Minibinder variants against an Aphidomorpha NTF2 domain-containing protein

The target was an NTF2 domain-containing protein from Aphidomorpha. Its site, approached by a 68-residue minibinder, comprised several strands and a neighbouring helix. All structures and effects described here were predicted by computation, and none was measured.

Target sequence: MNDNLENEELTVLKFVQDFFNSYDKNRHILHTLFPEDGTFVVLGNRMVGHSSIQQAMLTMATTTHQLFSIDINSLDMRMPEKVSMYQVLCAGDVEFGSDAQIHGFTATLLVYFQRPNVLNVVSFDERCQWPKLS

Starting binder: RNYIYLTEKGIDKLIDHADEFLTPEEAEEFKEYLRNLKNKKAKEFLIKEPRKYGDGVRETFASLNIVV

Modelled complex:
Amino acid sequence: MNDNLENEELTVLKFVQDFFNSYDKNRHILHTLFPEDGTFVVLGNRMVGHSSIQQAMLTMATTTHQLFSIDINSLDMRMPEKVSMYQVLCAGDVEFGSDAQIHGFTATLLVYFQRPNVLNVVSFDERCQWPKLS
Amino acid sequence: RNYIYLTEKGIDKLIDHADEFLTPEEAEEFKEYLRNLKNKKAKEFLIKEPRKYGDGVRETFASLNIVV
Repeated sequence: MNDNLENEELTVLKFVQDFFNSYDKNRHILHTLFPEDGTFVVLGNRMVGHSSIQQAMLTMATTTHQLFSIDINSLDMRMPEKVSMYQVLCAGDVEFGSDAQIHGFTATLLVYFQRPNVLNVVSFDERCQWPKLS
Repeated sequence: RNYIYLTEKGIDKLIDHADEFLTPEEAEEFKEYLRNLKNKKAKEFLIKEPRKYGDGVRETFASLNIVV
């Protein structure tokens, strides 16, 4: 009975890993993972919609994310049949550009899942810590 | 129901920091549990962690990233 939920969660898990891989390695198409009214927030800068997200990704410093944890929580929301929403909390490290400094980050994703396999990121919010003094 | 998925490097971080949020006895139990998770998953991919330790995992990673 719960096999579909576990399979769905594993699909969300892979989608989130693929999202960060695209962010790092295929950022020019990252916007396609959002709906047309999706939101992307990084370091306090908020972008809404495909054009804004695409422009931001093309002008940002390059990134390398390393994930430590992915915490997937199904949301108890009123949704159409075959639609589920997930809040996903990620933690890890990120390096910007050629800077030798590694920053801790947390990110929150609101993931829309329409069965059988349609996924998008409704909202992405990434917060980073400046490197601590050693 | 809700699980926390850990990467191999995430597990290493937790082993290094477990004493910060658990008693010595609890930390030893948790570290052995984490080491066993790594052994079952020889390749780097996400390893499911039971929610029993989930608050401690979240707090550990949040303390490493003070902007939440």

In the starting model, binder Tyr5 and Thr7 paired backbone to backbone with target Ile70 and Phe68. Every mutation was made in the binder, and each design was built on and compared with the baseline, the best design up to that point.

1. E44R was predicted to enhance affinity over the starting binder. Glu44, on the binder's second strand, had made no steady contact, whereas arginine formed a salt bridge with target Glu6. The binder shifted, and its Arg1 paired with target Glu9. A positive charge probably suited this acidic helix better than a negative one. E44R was carried forward.

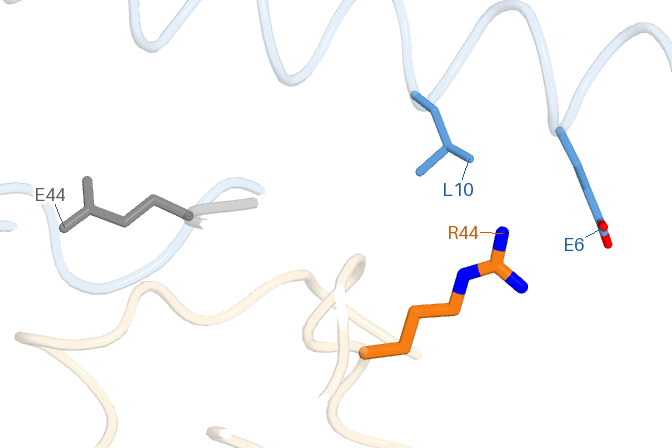
E44R near target Glu6 and Leu10, with the old binder laid onto the new pose, the old side chain gray, the new one orange and target residues blue. Each close-up shows one of several predicted models, with close polar atoms joined by dashes; the text follows the consensus of the predictions, so the two can differ.

2. Modelled affinity following Y5W turned out lower. On the binder's first strand, tryptophan kept tyrosine's hydrogen bonds and its packing against target Leu10, Leu13, Ile70 and Ile72. However, binder Arg44 lost its salt bridge to target Glu6, so the larger ring may have acted indirectly. Tyr5 stayed.

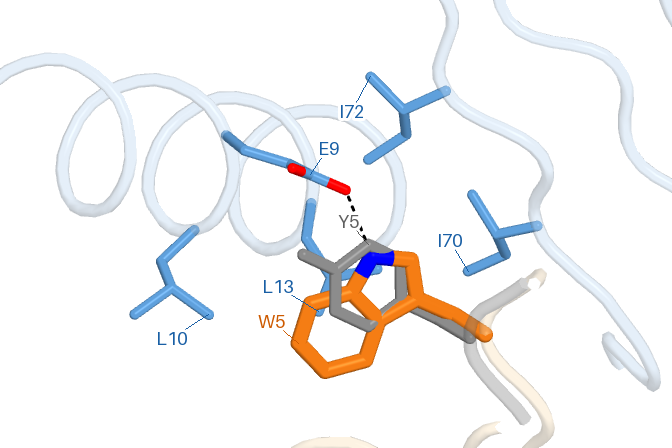
Y5W with target Glu9, Leu10, Leu13, Ile70 and Ile72.

3. The T7Y variant was expected to bind far less avidly than the baseline. The binder's loop threonine had lain against target Leu67 and Phe68 and hydrogen-bonded to their backbone. With tyrosine, the binder could not be placed reliably. A long aromatic side chain presumably could not reproduce threonine's close fit, and Thr7 was retained.

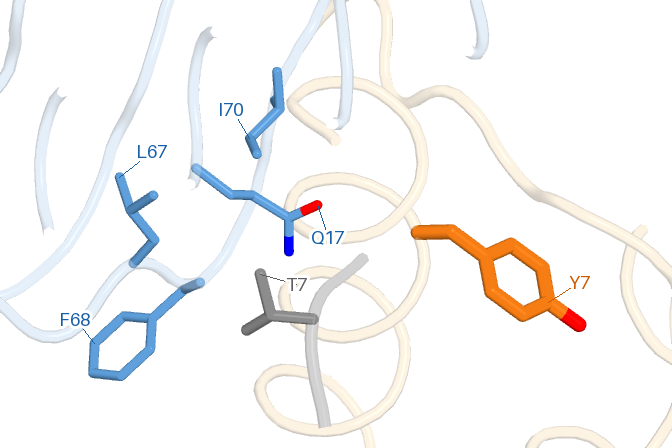
T7Y laid onto the earlier pose, with target Gln17, Leu67, Phe68 and Ile70.

4. The computed outcome of I47R was a large gain in binding. Neither residue at this loop position touched the target steadily, so direct contacts did not explain it. The binder moved: its Lys48 paired with target Asp71, its Phe45 met target Leu10 and its Ile4 met target Ser69, while its Tyr5 left target Glu9, Leu10 and Ile72. Added positive charge may have suited the acidic site. I47R joined the baseline.

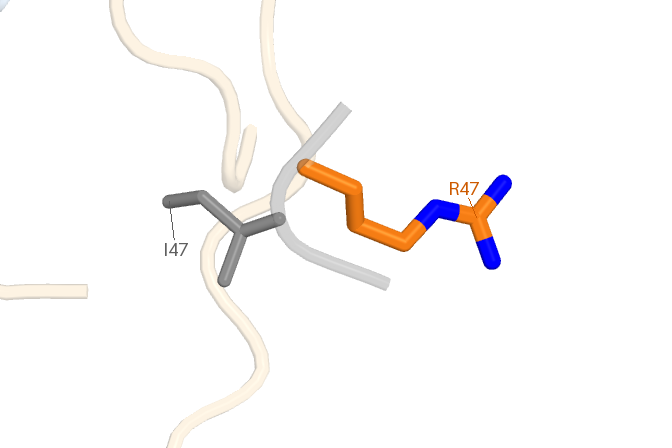
I47R, with no target residue near enough to draw.

5. The F45M variant bound much less strongly in the prediction. Phe45, on the binder's second strand, had rested against target Leu10, and the flexible methionine found no steady partner. The binder shifted, regaining some of its Tyr5 contacts but losing the bridge from its Lys48 to target Asp71. The rigid ring may have helped seat the strand, and it was kept.

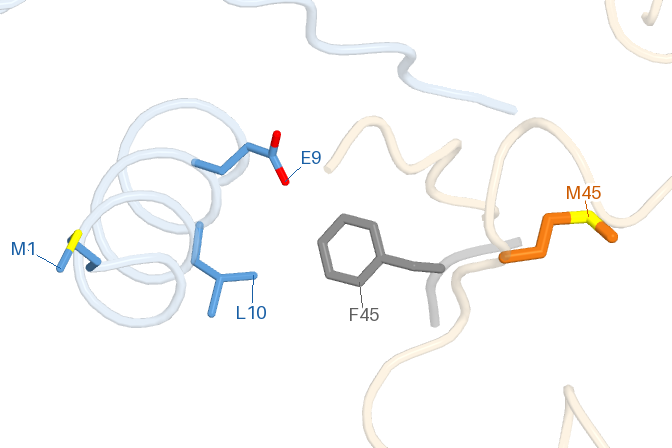
F45M with target Met1, Glu9 and Leu10.

6. The R1T and F45W double mutant was expected to bind far less avidly. Binder Arg1 had only grazed target Asn2 and Leu5, and threonine made a backbone hydrogen bond to target Glu9. Tryptophan at binder position 45, like methionine, lost target Leu10 as the pose changed. This suggested a preference for phenylalanine, although the two mutations were not separated. Both were dropped.

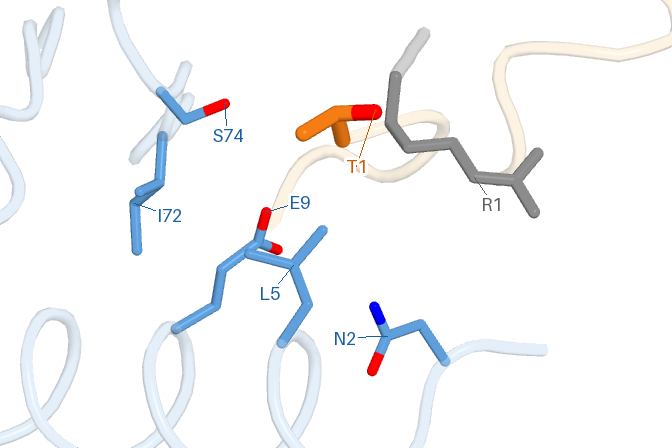
R1T with target Asn2, Leu5, Glu9, Ile72 and Ser74.

7. I66N was predicted to reduce affinity sharply. Ile66, in the binder's final loop, had leaned on target Ser69, whereas asparagine held no lasting contact. The binder moved, and its Asn65 let go of target Thr106 and Gln129. A nonpolar side chain seemed to help hold this tail in place. The baseline was unchanged.

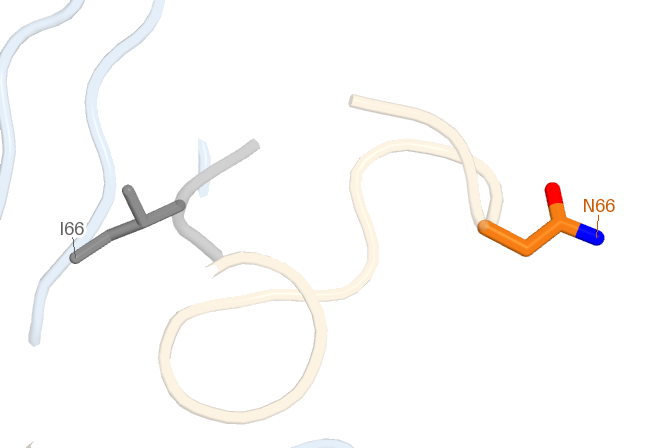
I66N, with the old binder laid onto the new pose and no target residue in drawing range.

8. Computed affinity following L64Y turned out far lower. Leu64, on the binder's fourth helix, had sat against target Phe68, but tyrosine made no steady contact. In the shifted pose, binder Phe61 took up target Phe68, Ser69 and Ala91, while binder Phe45 and Ile66 lost their packing. Leucine probably fitted beside the target ring better than a bulkier aromatic did, and it remained.

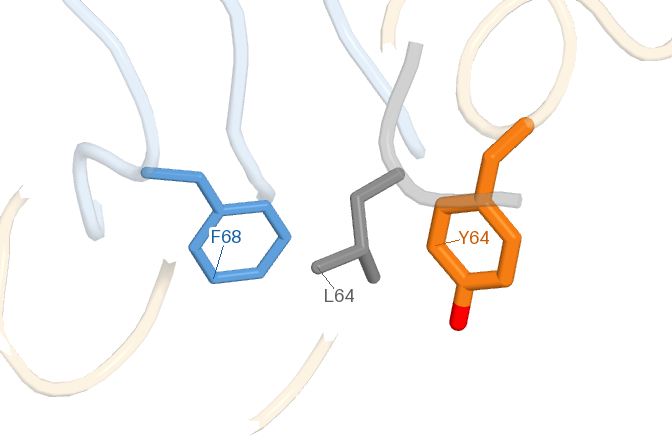
L64Y with target Phe68.

9. The R51K variant was expected to bind more avidly than the baseline. This position on the binder's third helix kept its positive charge and had no steady target contact before or after, leaving the cause unclear. Elsewhere, binder Tyr3 and Tyr5 gained hydrogen bonds to target Glu9, while binder Ile4, Phe45 and Lys48 lost target Ser69, Leu10 and Asp71, respectively. R51K was carried forward.

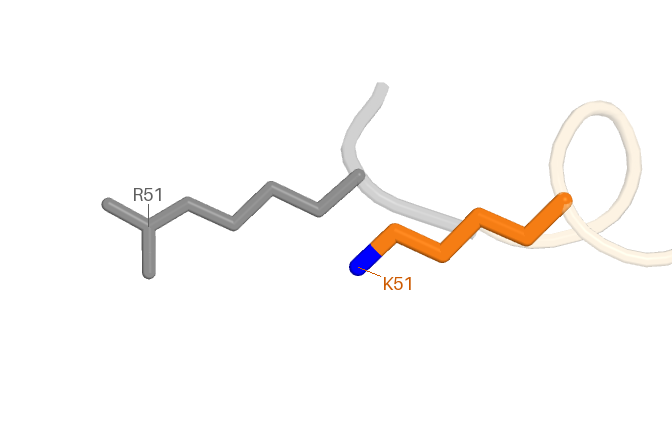
R51K, with the old binder laid onto the new pose and no target residue close enough to show.

10. The predicted outcome of K9R with R44V was a large loss of binding. Binder Lys9 had lain against target Phe68, and binder Arg44 had bridged target Glu6 and Glu9. The variant had no dependable placement. Valine cannot form salt bridges, which offered a plausible cause, but K9R may also have contributed. Neither was kept.

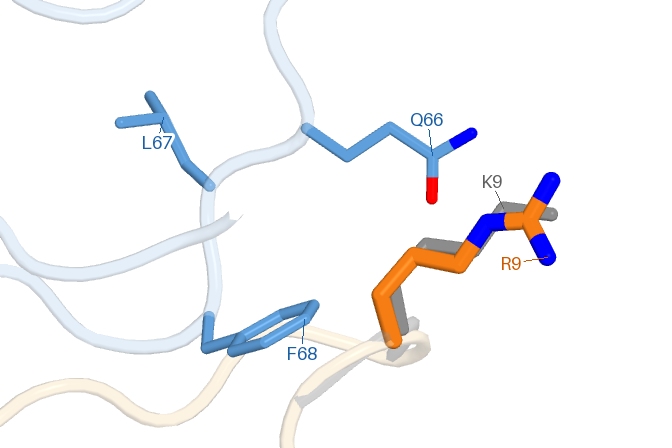
K9R with target Gln66, Leu67 and Phe68.

11. As modelled, the L64W variant bound much less strongly. Tryptophan touched target Asp93 instead of Phe68, trading a hydrophobic partner for a charged one, and binder Tyr3 lost its hold on target Glu9. Both aromatic replacements had now given up target Phe68, suggesting that the spot suited leucine's size and shape. Binder Leu64 stayed.

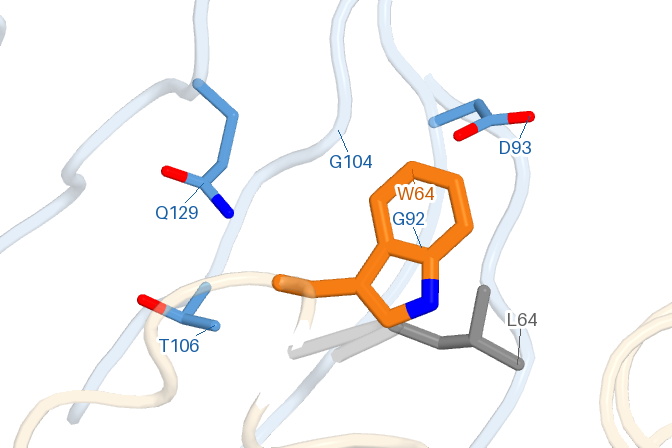
L64W, with the old binder laid onto the new pose, near target Gly92, Asp93, Gly104, Thr106 and Gln129.

12. The L6Y mutant was expected to bind far less avidly. Both side chains contacted target Ser69, but along the same binder strand Tyr3 lost target Glu9 and Tyr5 lost its packing with target Ile70. A new salt bridge from binder Lys13 to target Asp93 did not compensate. The added bulk may have unsettled the strand, and the mutation was discarded.

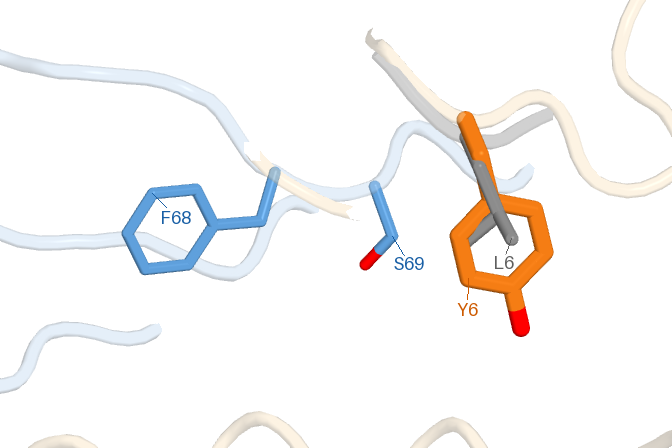
L6Y with target Phe68 and Ser69.

13. I66R was predicted to reduce affinity greatly. Arginine gave up isoleucine's contact with target Ser69 and only brushed target Gln129 and the like-charged Lys132. Binder Arg44 also lost its bridge to target Glu9. As with asparagine, a polar side chain appeared ill suited here, so binder Ile66 was retained.

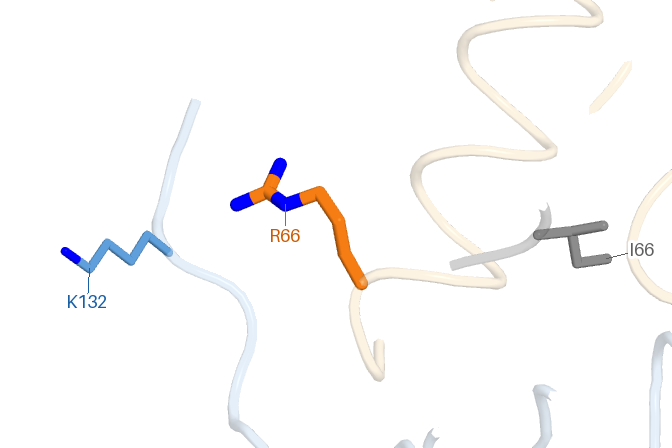
I66R near target Lys132, with the old binder laid onto the new pose.

14. Modelled affinity following R47Y turned out far lower. In this baseline, binder Arg47 formed a salt bridge with target Asp71, whereas tyrosine had no steady partner. Binder Leu64 also came away from target Phe68. Isoleucine and tyrosine had both ranked well below arginine, pointing to a role for its charge. The arginine stayed.

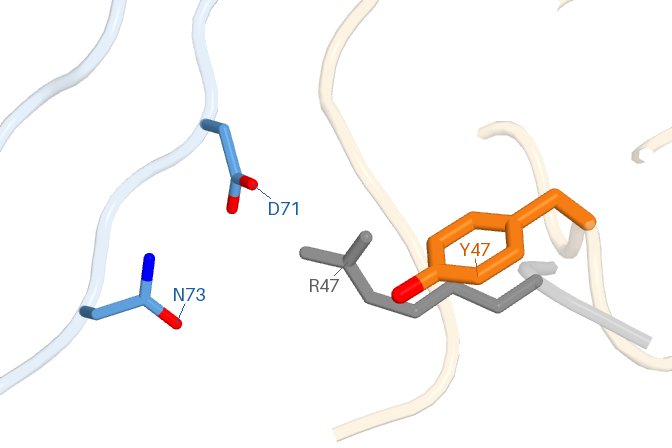
R47Y with target Asp71 and Asn73.

15. The variant with K9I and T60L was expected to bind more avidly. On the binder's first helix, isoleucine kept lysine's contact with target Phe68 and added target Gln66. Binder position 60, on the fourth helix, made no steady contact either way. Better nonpolar packing or leucine's tendency to form helices could have helped, but neither mutation was tested alone. Both joined the baseline.

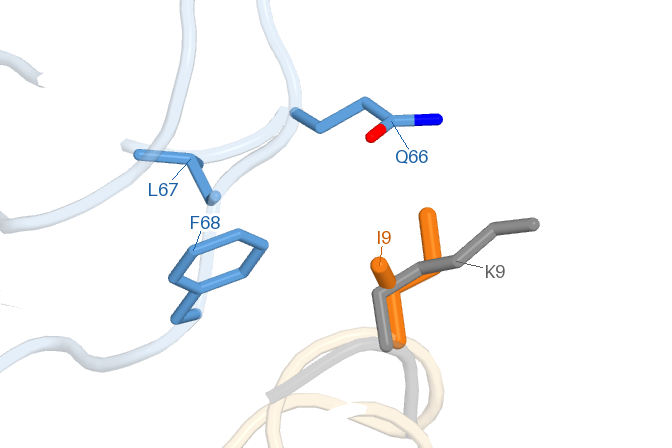
K9I with target Gln66, Leu67 and Phe68.

16. The computed outcome of R1G was no real change in binding. The binder's first residue exchanged a salt bridge with target Glu9 for a backbone hydrogen bond to target Asn73. The two may have balanced, or this chain end may have mattered little. The baseline kept Arg1.

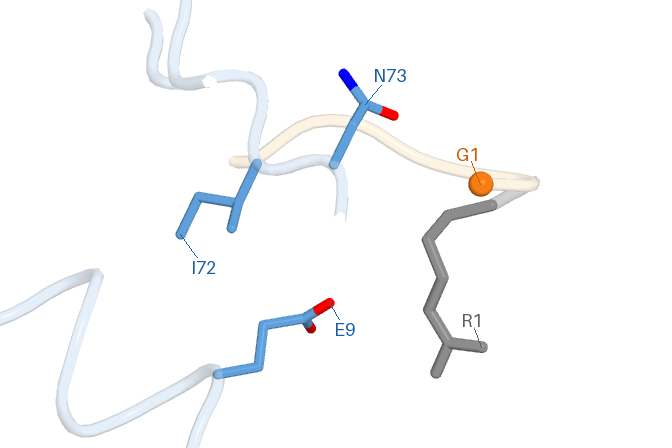
R1G with target Glu9, Ile72 and Asn73.

17. With R1I and L6S together, predicted binding was much weaker. Binder Arg1 had paired with target Glu9 and binder Leu6 had touched target Ser69, but the variant could not be positioned with confidence. Since glycine had been tolerated at position 1, losing leucine's nonpolar bulk seemed the likelier cause, though this was not isolated. Both mutations were dropped.

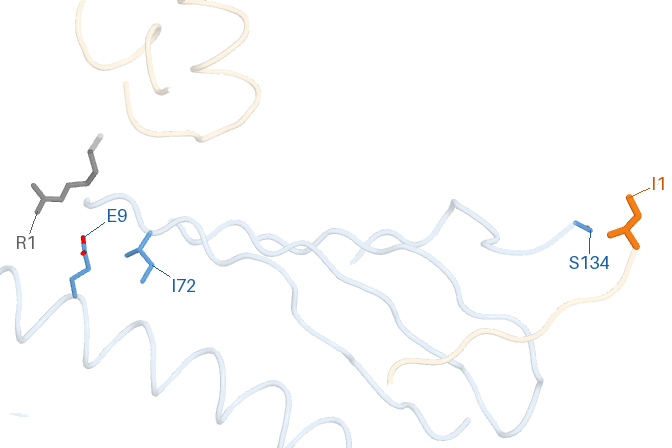
R1I laid onto the earlier pose, with target Glu9, Ile72 and Ser134.

Design 15 was the best overall. It carried K9I, E44R, I47R, R51K and T60L and was predicted to bind far better than the starting binder.

Final binder: RNYIYLTEIGIDKLIDHADEFLTPEEAEEFKEYLRNLKNKKAKRFLRKEPKKYGDGVRELFASLNIVV

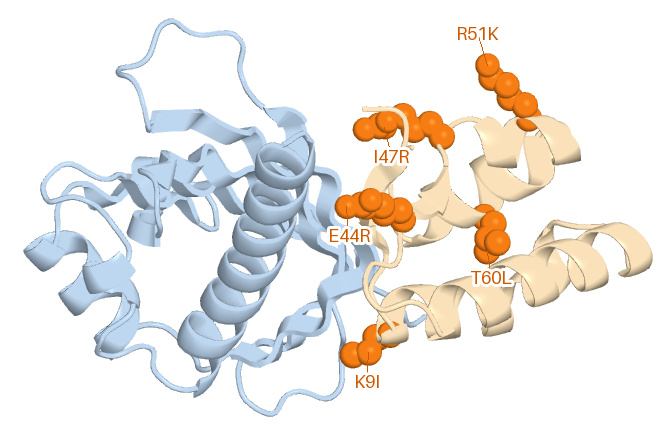
The final complex, with the target pale blue, the binder pale orange and side chains that differ from the start as orange spheres.

Overall, the predictions favored a binder that paired with the target strand through Tyr5 and a small, hydrogen-bonding Thr7, with leucine between them. Around target Phe68 and Ser69 they favored aliphatic side chains: binder Leu64, Ile66 and, less certainly, Ile9. The acidic residues were best met by arginines, with binder Arg44 facing target Glu6 and Glu9 and binder Arg47 facing target Asp71. Binder Phe45 and Lys51 were preferred despite lying outside the final interface, and position 1 tolerated glycine. The predictions disfavored larger aromatics at binder positions 5, 6, 7 and 64, polar side chains at 66, and the absence of positive charge at 44 or 47.